The target is a signal transduction histidine kinase dimerisation/phosphoacceptor domain-containing protein from an Acidobacteriota bacterium.

Target sequence: MGTRDSSGGVNGGCSADFGEILRHEVNNPLTGILGNAEMLLAKRDYLPASAIERLETIAHLAVRLRETVRRLSSALELRLAG

Starting antibody Fv, numbered sequentially along each chain (H: marks heavy-chain residues, L: light-chain residues, and target residues have no prefix): VH: QVQLVQSGAEVKKPGSSVKVSCKASGGSSSSDYLSWVRQAPGQGLEWMGGIDLDFGVANYAQKFQGRVTITADESTSTAYMELSSLRSEDTAVYYCARWKLREYSYTLDYWGRGTLVTVSS VL: DIQMTQSPSTLSASVGDRVTITCRASEGILFFLAWYQQKPGKAPKLLIYKADYLLSGVPSRFSGSRSGTEFTLTISSLQPDDFATYYCQQEFSDPLTFGGGTKVEIK

The predicted pose of the binder on its target:
């Protein structure tokens, strides 16, 4: 797993940031998914009921995944620290 | 129909620990999330934490971080909440509640009857 | 943490009255809000999920609505069985915080 760190340092042996990287790399697209679902749901008067239900399901799954990643990253950080 | 059966009432001294159990009877048909919620006498509901039963990973409210441990035993369909370093303000009814993650279909919600934990000197 | 400010804390009403209870989230939670009813000595009972979806078996006099970060539970015509304490809960982000509750009492 190579890194292209713009902060200038490459340290191949450092895993201290893995939980943070996991959260950032997964949560950024999840925020985008939630934002797009919210934008479409704001126009629900122009959507069929089935589309509304799918968008609500997409938003729900995105929130579920975000919280799962938060819990997993915390559990991994404890294992690596101990 | 799933029922959540909690362990019986407990009386504890300050500084000790309590472990409350919550057993699902009637089986579980899908993955879900189990929460622990407490209610002090005359007070509102307070979320303490929960556990994702598929991954076995728990999370906690910051207020309880370091004092609460939530676990689950899949073989017995039982979840546990252990609260340590008990104080008198931990006197409360402790509920377990199971919430299915919502999808397209109708979602069921189940609560245990509660477990009274009294902390007295 | 997301704070849920519920109002009023106590509400006196008569059978037949229209009752409105409000929760305001301290930040955006989309539609991730549930409403619960609790009677003395009993566990809470889910009434409404996803802000405005009525759980099967709950009487149609109950309804929920959302405007931005403000959520409302309405009982269109209060019945004797509805005297209870009501709580909102956000389900958007851990910790899954509850509102402070609204006790609906007989006038």
């Amino acid at each position: 797993m190579g890194t292209r760190d713009s902060s200038g340092g490459v340290n191949g042996g450092c895993s201290a940031d893995f939980g943070e990287i996991l959260r950032h790399e997964v949560n950024n697209p999840l925020t985008g998914i939630l934002g797009n679902a919210e934008m479409l749901l704001a126009k629900r008067d122009y959507l069929p009921a089935s589309a509304i239900e799918r968008l609500e399901t997409i938003a729900h799954l995105a929130v579920r995944l975000r919280e799962t990643v938060r819990r997993l990253s915390s559990a991994l950080e404890l294992r690596l620290a101990g | 129909q799933v029922q959540l059966v909690q362990s019986g009432a407990e009386v504890k001294k300050p500084g000790s620990s309590v472990k409350v159990s919550c057993k699902a009877s009637g089986g579980s048909s899908s993955s879900d999330y189990l929460s622990w919620v407490r209610q002090a006498p005359g007070q509102g509901l307070e979320w303490m934490g929960g556990i994702d039963l598929d991954f076995g990973v728990a999370n906690y409210a910051q207020k309880f971080q370091g004092r609460v441990t939530i676990t689950a035993d899949e073989s017995t369909s039982t979840a546990y909440m252990e609260l340590s370093s008990l104080r008198s303000e931990d006197t409360a009814v402790y509920y377990c509640a199971r919430w299915k993650l919502r999808e397209y279909s109708y979602t069921l919600d189940y609560w245990g009857r509660g477990t009274l934990v009294t902390v007295s000197s | 943490d997301i704070q849920m400010t519920q109002s009023p804390s106590t509400l006196s009403a008569s059978v037949g009255d229209r009752v409105t209870i409000t929760c305001r989230a301290s930040e955006g939670i989309l539609f991730f809000l549930a409403w619960y009813q609790q009677k003395p000595g009993k566990a809470p009972k889910l009434l409404i999920y996803k802000a405005d979806y009525l759980l099967s078996g709950v009487p149609s006099r109950f309804s929920g609505s959302r405007s931005g970060t403000e959520f409302t539970l309405t009982i269109s015509s209060l019945q004797p069985d509805d005297f209870a304490t009501y709580y909102c809960q956000q389900e958007f982000s851990d910790p899954l915080t509850f509102g402070g509750g609204t006790k609906v009492e007989i006038k």

All structures and effects described here come from computational predictions of the binding interface, not from measurements.

The first variant changes H:Tyr106 to Glu and L:Leu30 to Met. The tyrosine, in CDR-H3, has no stable contact with the target, while the leucine, in CDR-L1, rests against Glu38. Modelled in complex with the target, the variant is seemingly a stronger binder, and it becomes the template for further edits. H:Glu106 finds no partner, but L:Met30 reaches Leu34 as well as Glu38, and L:Phe92 also settles against Leu34. The longer, flexible methionine probably extends a hydrophobic patch, though the two edits are not tested separately.

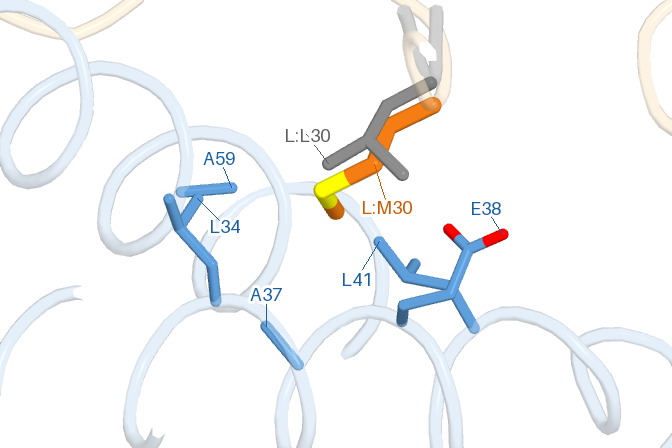
L:Leu30 to Met, with the old side chain in gray, the new one in orange, and target residues Leu34, Ala37, Glu38, Leu41 and Ala59 in blue. Throughout, dashed lines are the polar contacts of just the one model drawn; only those that persist from model to model count as bonds in the text.

Next comes H:Asn59 to Ser, in CDR-H2, where the asparagine only grazes Arg71. The predicted interaction benefits, and the edit is kept. The serine hydrogen-bonds to Arg71 and packs against it, while H:Val57 picks up Leu72. In this setting, the shorter side chain seems to place its polar group better for the arginine.

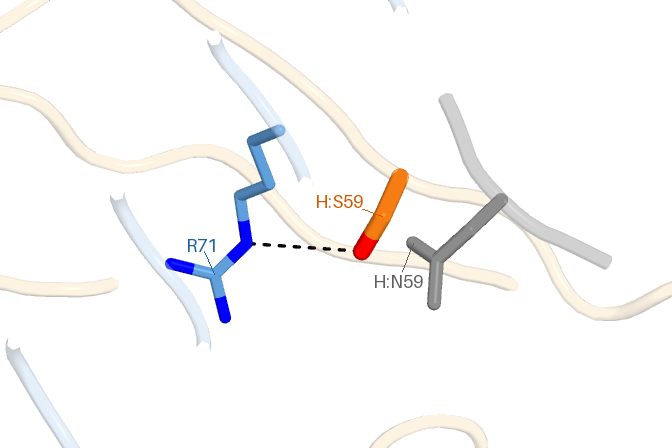
H:Asn59 to Ser, beside Arg71.

Three edits follow together: H:Tyr33 to Asp, H:Tyr104 to Gly and H:Ser105 to Thr. H:Tyr33, in CDR-H1, lies against Arg71 and hydrogen-bonds to it. In CDR-H3, H:Tyr104 leans on Thr57 and H:Ser105 has no lasting contact. Introducing the set raises the predicted affinity, so all three join the template. H:Asp33 forms salt bridges with Arg64 and Arg71, although H:Asp54 loses its own to Arg64. H:Thr105 and H:Glu106 now meet His60, and H:Glu103 makes a backbone hydrogen bond with Thr57. Both the charge pairing and a loop freed of a bulky ring may contribute.

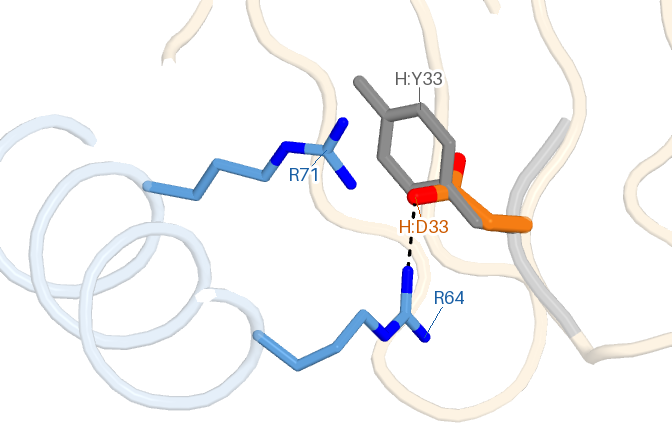
H:Tyr33 to Asp, with Arg64 and Arg71.

Another variant takes H:Asp33 to Phe, L:Tyr53 to Phe, L:Glu91 to Asp and L:Phe92 to Leu. H:Asp33 holds the two arginines, and L:Tyr53, in CDR-L2, hydrogen-bonds to Glu56. In CDR-L3, L:Glu91 brushes Val63, while L:Phe92 covers Leu34, Val63 and Arg66 and makes a backbone hydrogen bond with the last. The variant is predicted to bind far more weakly than the template and is dropped. H:Phe33 packs on Arg71 but cannot form salt bridges, L:Phe53 lacks the hydroxyl for Glu56, and L:Leu92 retains only Val63. With L:Asp91 little changed in its contacts, those three losses are the likelier causes.

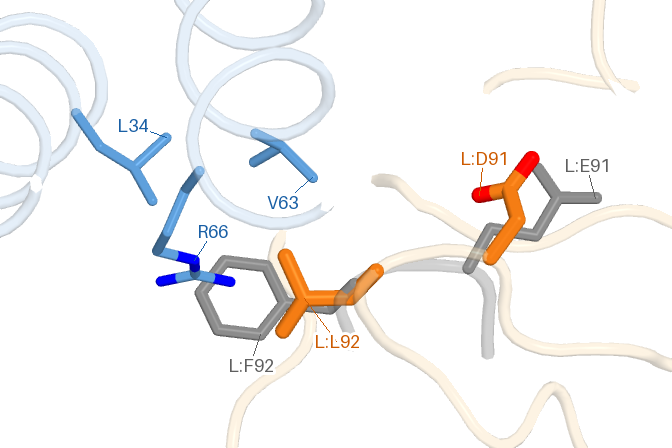
L:Phe92 to Leu and L:Glu91 to Asp, near Leu34, Val63 and Arg66.

The next pair is H:Asp52 to Leu and H:Gly104 to Arg. The aspartate, in CDR-H2, lightly touches Arg71, and the glycine skims Thr57 and His60. The modelled complex suggests a weaker binder, so the template stands. H:Leu52 packs against Thr68 and Arg71, and H:Arg104 pairs with Glu53 and rests on Thr57, but H:Glu103 loses its backbone hydrogen bond. These mostly added contacts do not explain the decline; removing an acid near the target's arginines may have a cost.

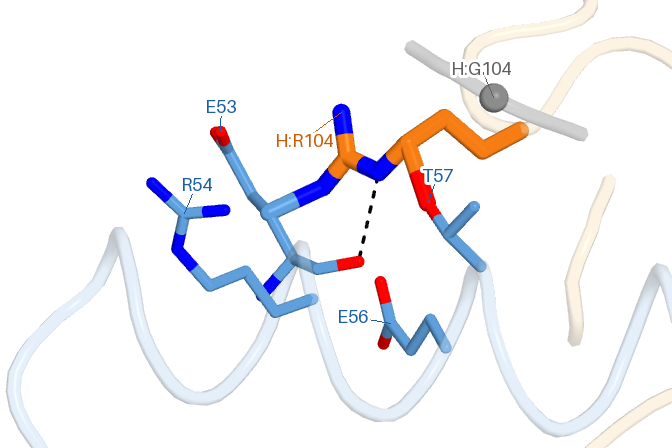
H:Gly104 to Arg, facing Glu53, Arg54, Glu56 and Thr57.

H:Ser59 to Asp and H:Thr105 to Arg are then combined with L:Glu91 to Leu and L:Phe92 to Glu. The serine bonds to Arg71, the threonine sits on His60, L:Glu91 is marginally in contact with Val63, and L:Phe92 spans Leu34, Val63 and Arg66. The computed interaction suffers badly, and none is kept. H:Asp59 gains a salt bridge with Arg70 and L:Glu92 one with Arg66, but H:Arg105 and L:Leu91 hold nothing steadily. Both L:Glu92 and L:Met30 are out of contact with Leu34, and the packing of position L:92 on Val63 is gone. The new charge pairs apparently cannot replace that hydrophobic cover.

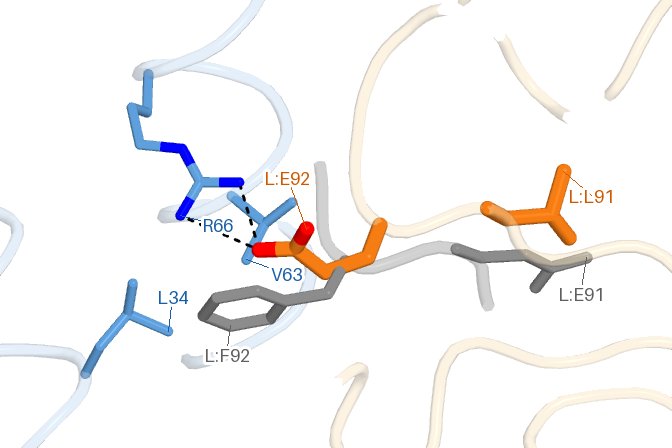
L:Phe92 to Glu and L:Glu91 to Leu, with Leu34, Val63 and Arg66.

The following variant carries H:Phe55 to Gln, H:Gly104 to Asn, L:Phe31 to Arg and L:Phe92 to Lys. H:Phe55, in CDR-H2, has no settled contact, and H:Gly104 has only faint ones. L:Phe31, in CDR-L1, lies across Leu41, Glu56 and Ala59, and L:Phe92 occupies its patch at Leu34 and Val63. These edits sharply lower the predicted affinity and are discarded. The model cannot place the antibody reliably, so there are no new contacts to read. Putting two positive charges where rings covered nonpolar surface is a plausible cause.

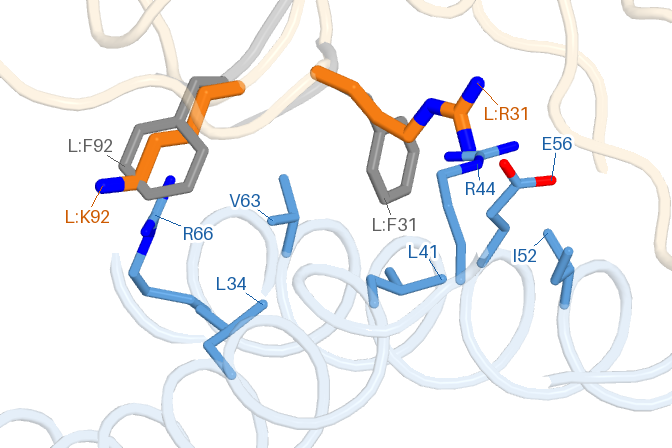
L:Phe92 to Lys and L:Phe31 to Arg, overlaid on the template's pose near Leu34, Leu41, Glu56, Val63 and Arg66.

Then come H:Asp32 to Asn, H:Val57 to Gly, L:Ser93 to Asp and L:Asp94 to Ser. H:Asp32 has no regular partner, and H:Val57 packs against Arg71. In CDR-L3, L:Ser93 hydrogen-bonds to Arg70, while L:Asp94 pairs with Arg71 but presses against the like-charged Glu67. This variant is a stronger predicted binder than the template and replaces it. L:Asp93, though still near Glu67, bridges Arg66 and Arg70, and L:Ser94 hydrogen-bonds to Glu67. Moving the acid by one position thus seems to match the target's charges better. H:Asn32 stays free and H:Gly57 hardly touches the target, but H:Phe55 now lies on Arg71 and Leu72, and H:Ile51 makes a backbone hydrogen bond with Arg71, which may help too.

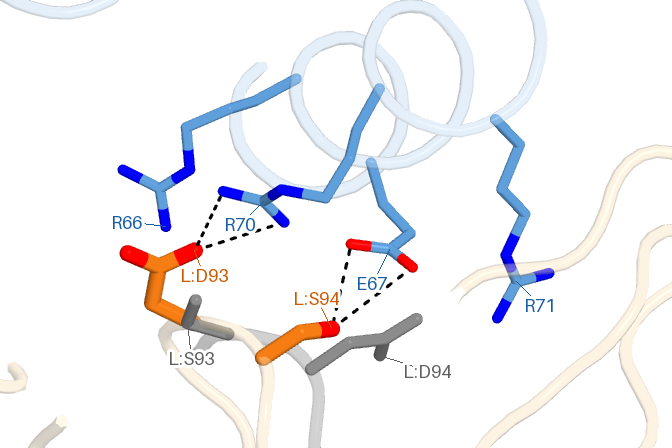
L:Ser93 to Asp and L:Asp94 to Ser, among Arg66, Glu67, Arg70 and Arg71.

The next set is H:Asn32 to Gly, H:Gly57 to Gln, H:Glu106 to Arg and L:Tyr53 to Phe. H:Asn32 is unengaged, and H:Gly57 just reaches Arg71 and Ala75. H:Glu106 by now packs on His60 and Arg64 and forms a salt bridge with the latter, while L:Tyr53 bonds to Glu56. In the model, the variant appears to bind more weakly, and it is set aside. H:Arg106 only grazes His60, and L:Phe53 loses Glu56. H:Gln57 packs on Arg71, but H:Ile51 and H:Phe55 let go of it. Charge reversal beside Arg64 is a likely contributor, along with these lost contacts.

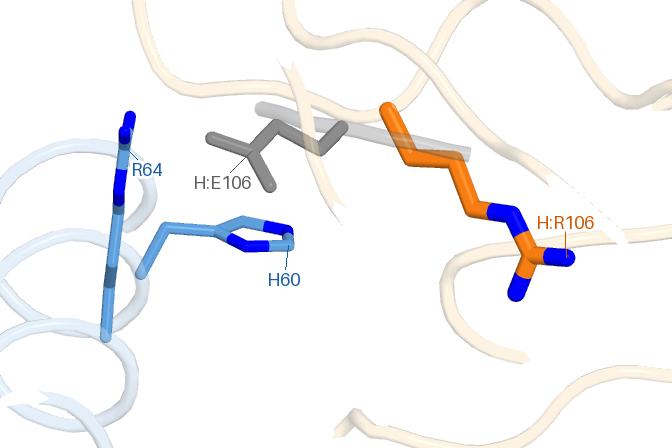
H:Glu106 to Arg, next to His60 and Arg64.

A light-chain variant changes L:Phe32 to Tyr, L:Phe92 to Arg and L:Ser94 to Asn. L:Phe32, in CDR-L1, sits over Ala59, His60 and Val63, L:Phe92 covers Leu34 and Val63, and L:Ser94 bonds to Glu67. The predicted interaction suffers greatly, leaving the template unchanged. No trustworthy pose emerges. An arginine on the hydrophobic patch, close to the target's Arg66, is a natural suspect, but the other two edits cannot be cleared.

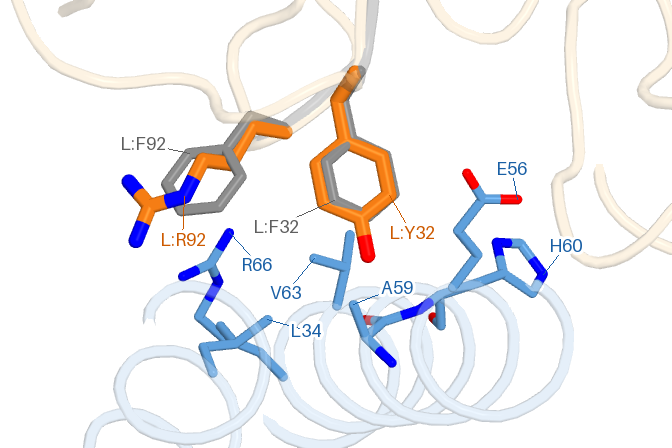
L:Phe32 to Tyr and L:Phe92 to Arg, superimposed on the template's pose with Leu34, Ala59, His60, Val63 and Arg66.

H:Phe55 to Thr replaces the ring that rests on Arg71 and Leu72. The edit leaves the predicted affinity about where it was and is not adopted. The threonine keeps only a glancing contact with Leu72, which suggests that the ring's packing adds little.

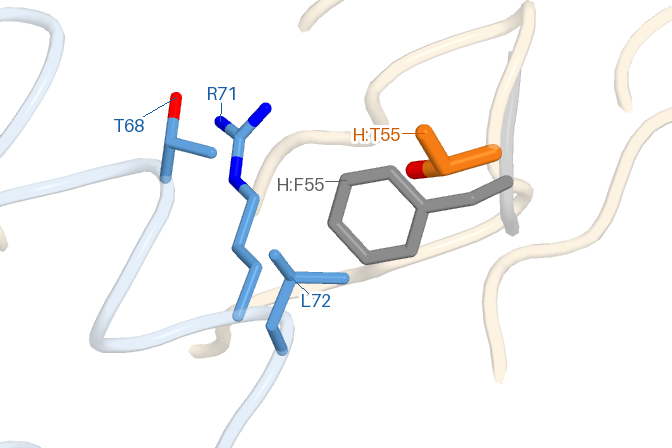
H:Phe55 to Thr, near Thr68, Arg71 and Leu72.

H:Ser59 to Asn restores the starting residue where the serine now hydrogen-bonds to both Glu67 and Arg71. The variant is predicted to bind about as well as the template, which keeps its serine. Asparagine makes both bonds and also packs on Arg71. Serine's earlier advantage therefore seems to depend on its surroundings, which have since changed.

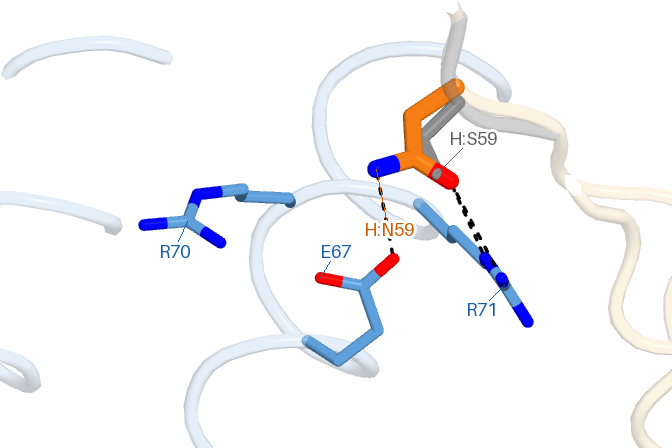
H:Ser59 to Asn, with Glu67, Arg70 and Arg71.

L:Met30 to Trp is paired with L:Phe92 to Ile. In this template the methionine touches Glu38, and the phenylalanine covers Leu34 and Val63. Modelled with the target, the variant looks like a weaker binder and is not retained. L:Trp30 reaches Leu34 and Glu38, but L:Ile92 keeps only the backbone hydrogen bond with Arg66. The shorter, branched isoleucine probably cannot fill the ring's space, and the tryptophan does not appear to compensate.

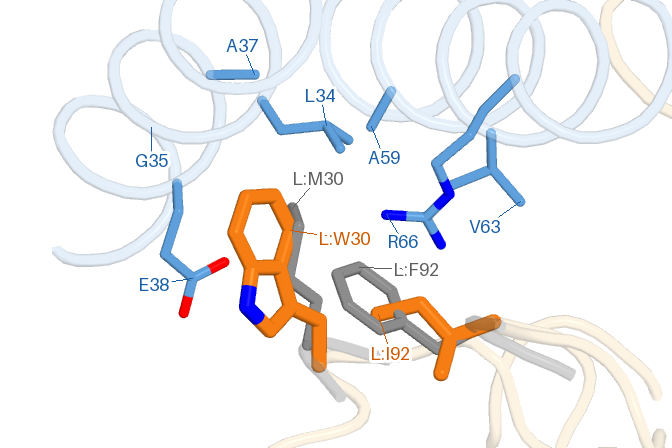
L:Met30 to Trp and L:Phe92 to Ile, around Leu34, Glu38, Ala59, Val63 and Arg66.

A further variant combines H:Ser31 to Met, H:Phe55 to Gln, H:Ser59 to Phe and L:Phe31 to Asp. H:Ser31, in CDR-H1, has no steady partner, H:Phe55 lies on Arg71 and Leu72, H:Ser59 bonds to Glu67 and Arg71, and L:Phe31 covers Leu41, Glu56 and Ala59. The computed interaction suffers severely, and the edits are dropped. The pose is too uncertain to interpret. Since threonine is tolerated at H:55, suspicion falls more on the acid placed near Leu41 and Glu56, and on the bulky ring replacing the serine's hydroxyl.

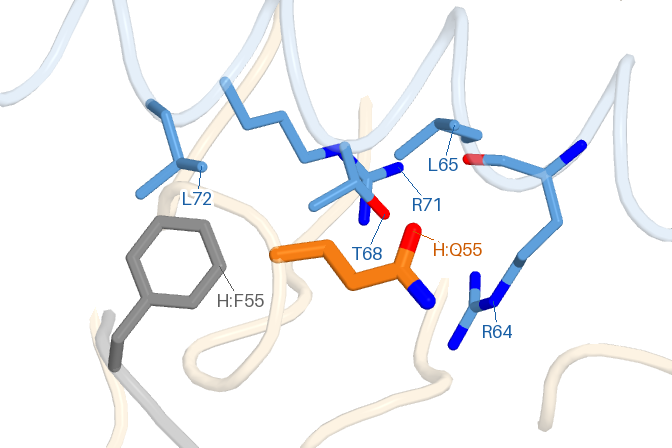
H:Phe55 to Gln, laid onto the template's pose beside Arg64, Leu65, Thr68, Arg71 and Leu72.

H:Ala58 to Val enlarges a CDR-H2 residue at the fringe of Arg71 and Ser74. Introducing it keeps the predicted affinity roughly level, and the alanine stays. Valine touches the same residues just as lightly. H:Ile51 loses its backbone hydrogen bond with Arg71, evidently at little cost.

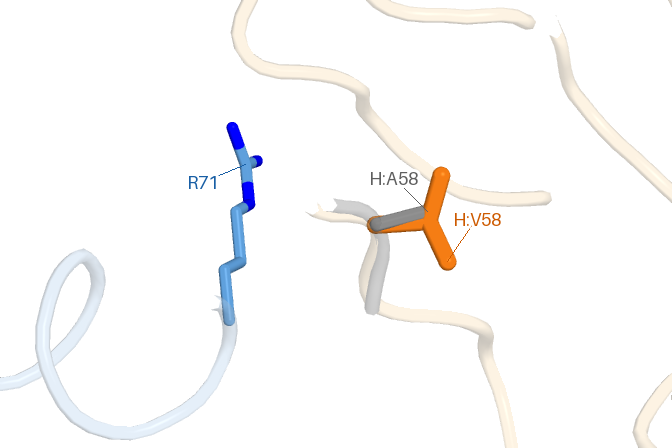
H:Ala58 to Val, beside Arg71.

H:Ser31 to Asn alters a residue with no persistent target contact. The variant is expected to bind about as well as the template and is not taken forward. The asparagine only brushes Arg64, presumably too lightly to matter.

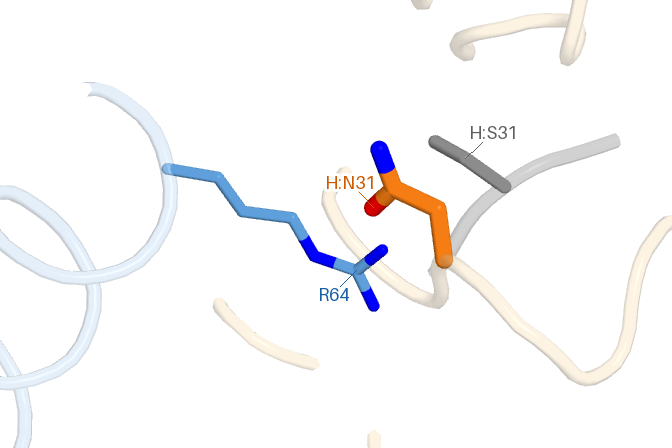
H:Ser31 to Asn, near Arg64.

The best design overall is the template established by the variant containing L:Ser93 to Asp and L:Asp94 to Ser. It also carries H:Asn32, H:Asp33, H:Gly57, H:Ser59, H:Gly104, H:Thr105, H:Glu106 and L:Met30. It is predicted to bind far better than the starting antibody, with a confidently modelled interface.

Final sequence: VH: QVQLVQSGAEVKKPGSSVKVSCKASGGSSSSNDLSWVRQAPGQGLEWMGGIDLDFGGASYAQKFQGRVTITADESTSTAYMELSSLRSEDTAVYYCARWKLREGTETLDYWGRGTLVTVSS VL: DIQMTQSPSTLSASVGDRVTITCRASEGIMFFLAWYQQKPGKAPKLLIYKADYLLSGVPSRFSGSRSGTEFTLTISSLQPDDFATYYCQQEFDSPLTFGGGTKVEIK

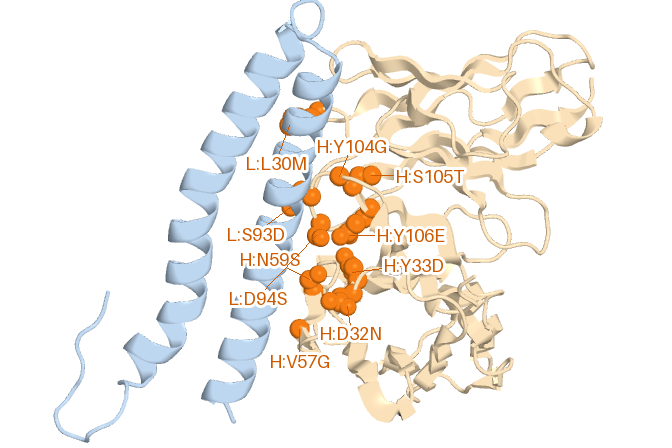
The final complex, with the target in pale blue, the binder in pale orange, and side chains that differ from the start as orange spheres.

The predictions favor a binder that treats this helical surface as two regions. Over Leu34, Leu41, Ala59, His60 and Val63, they favor aromatic rings at L:31, L:32 and L:92, with methionine alongside at L:30. Every variant replacing L:Phe31 or L:Phe92 fares worse, and by a wide margin when a charge goes in, although other edits always come along. At the edge, Glu56 is served by the charge of L:Lys50 and the hydroxyl of L:Tyr53.

Along the arginine-rich stretch, the predictions favor well-placed acids: H:Glu106 for Arg64, H:Asp33 for Arg71, and L:Asp93 for Arg66 and Arg70. Small, neutral hydrogen-bonding residues suit Glu67, with serine at L:94 and serine or asparagine at H:59. H:31, H:55 and H:58 tolerate the single changes tried. The models argue against trading the light-chain rings for charged or smaller side chains, removing the hydroxyl at L:53, or facing the target's arginines with positive charge.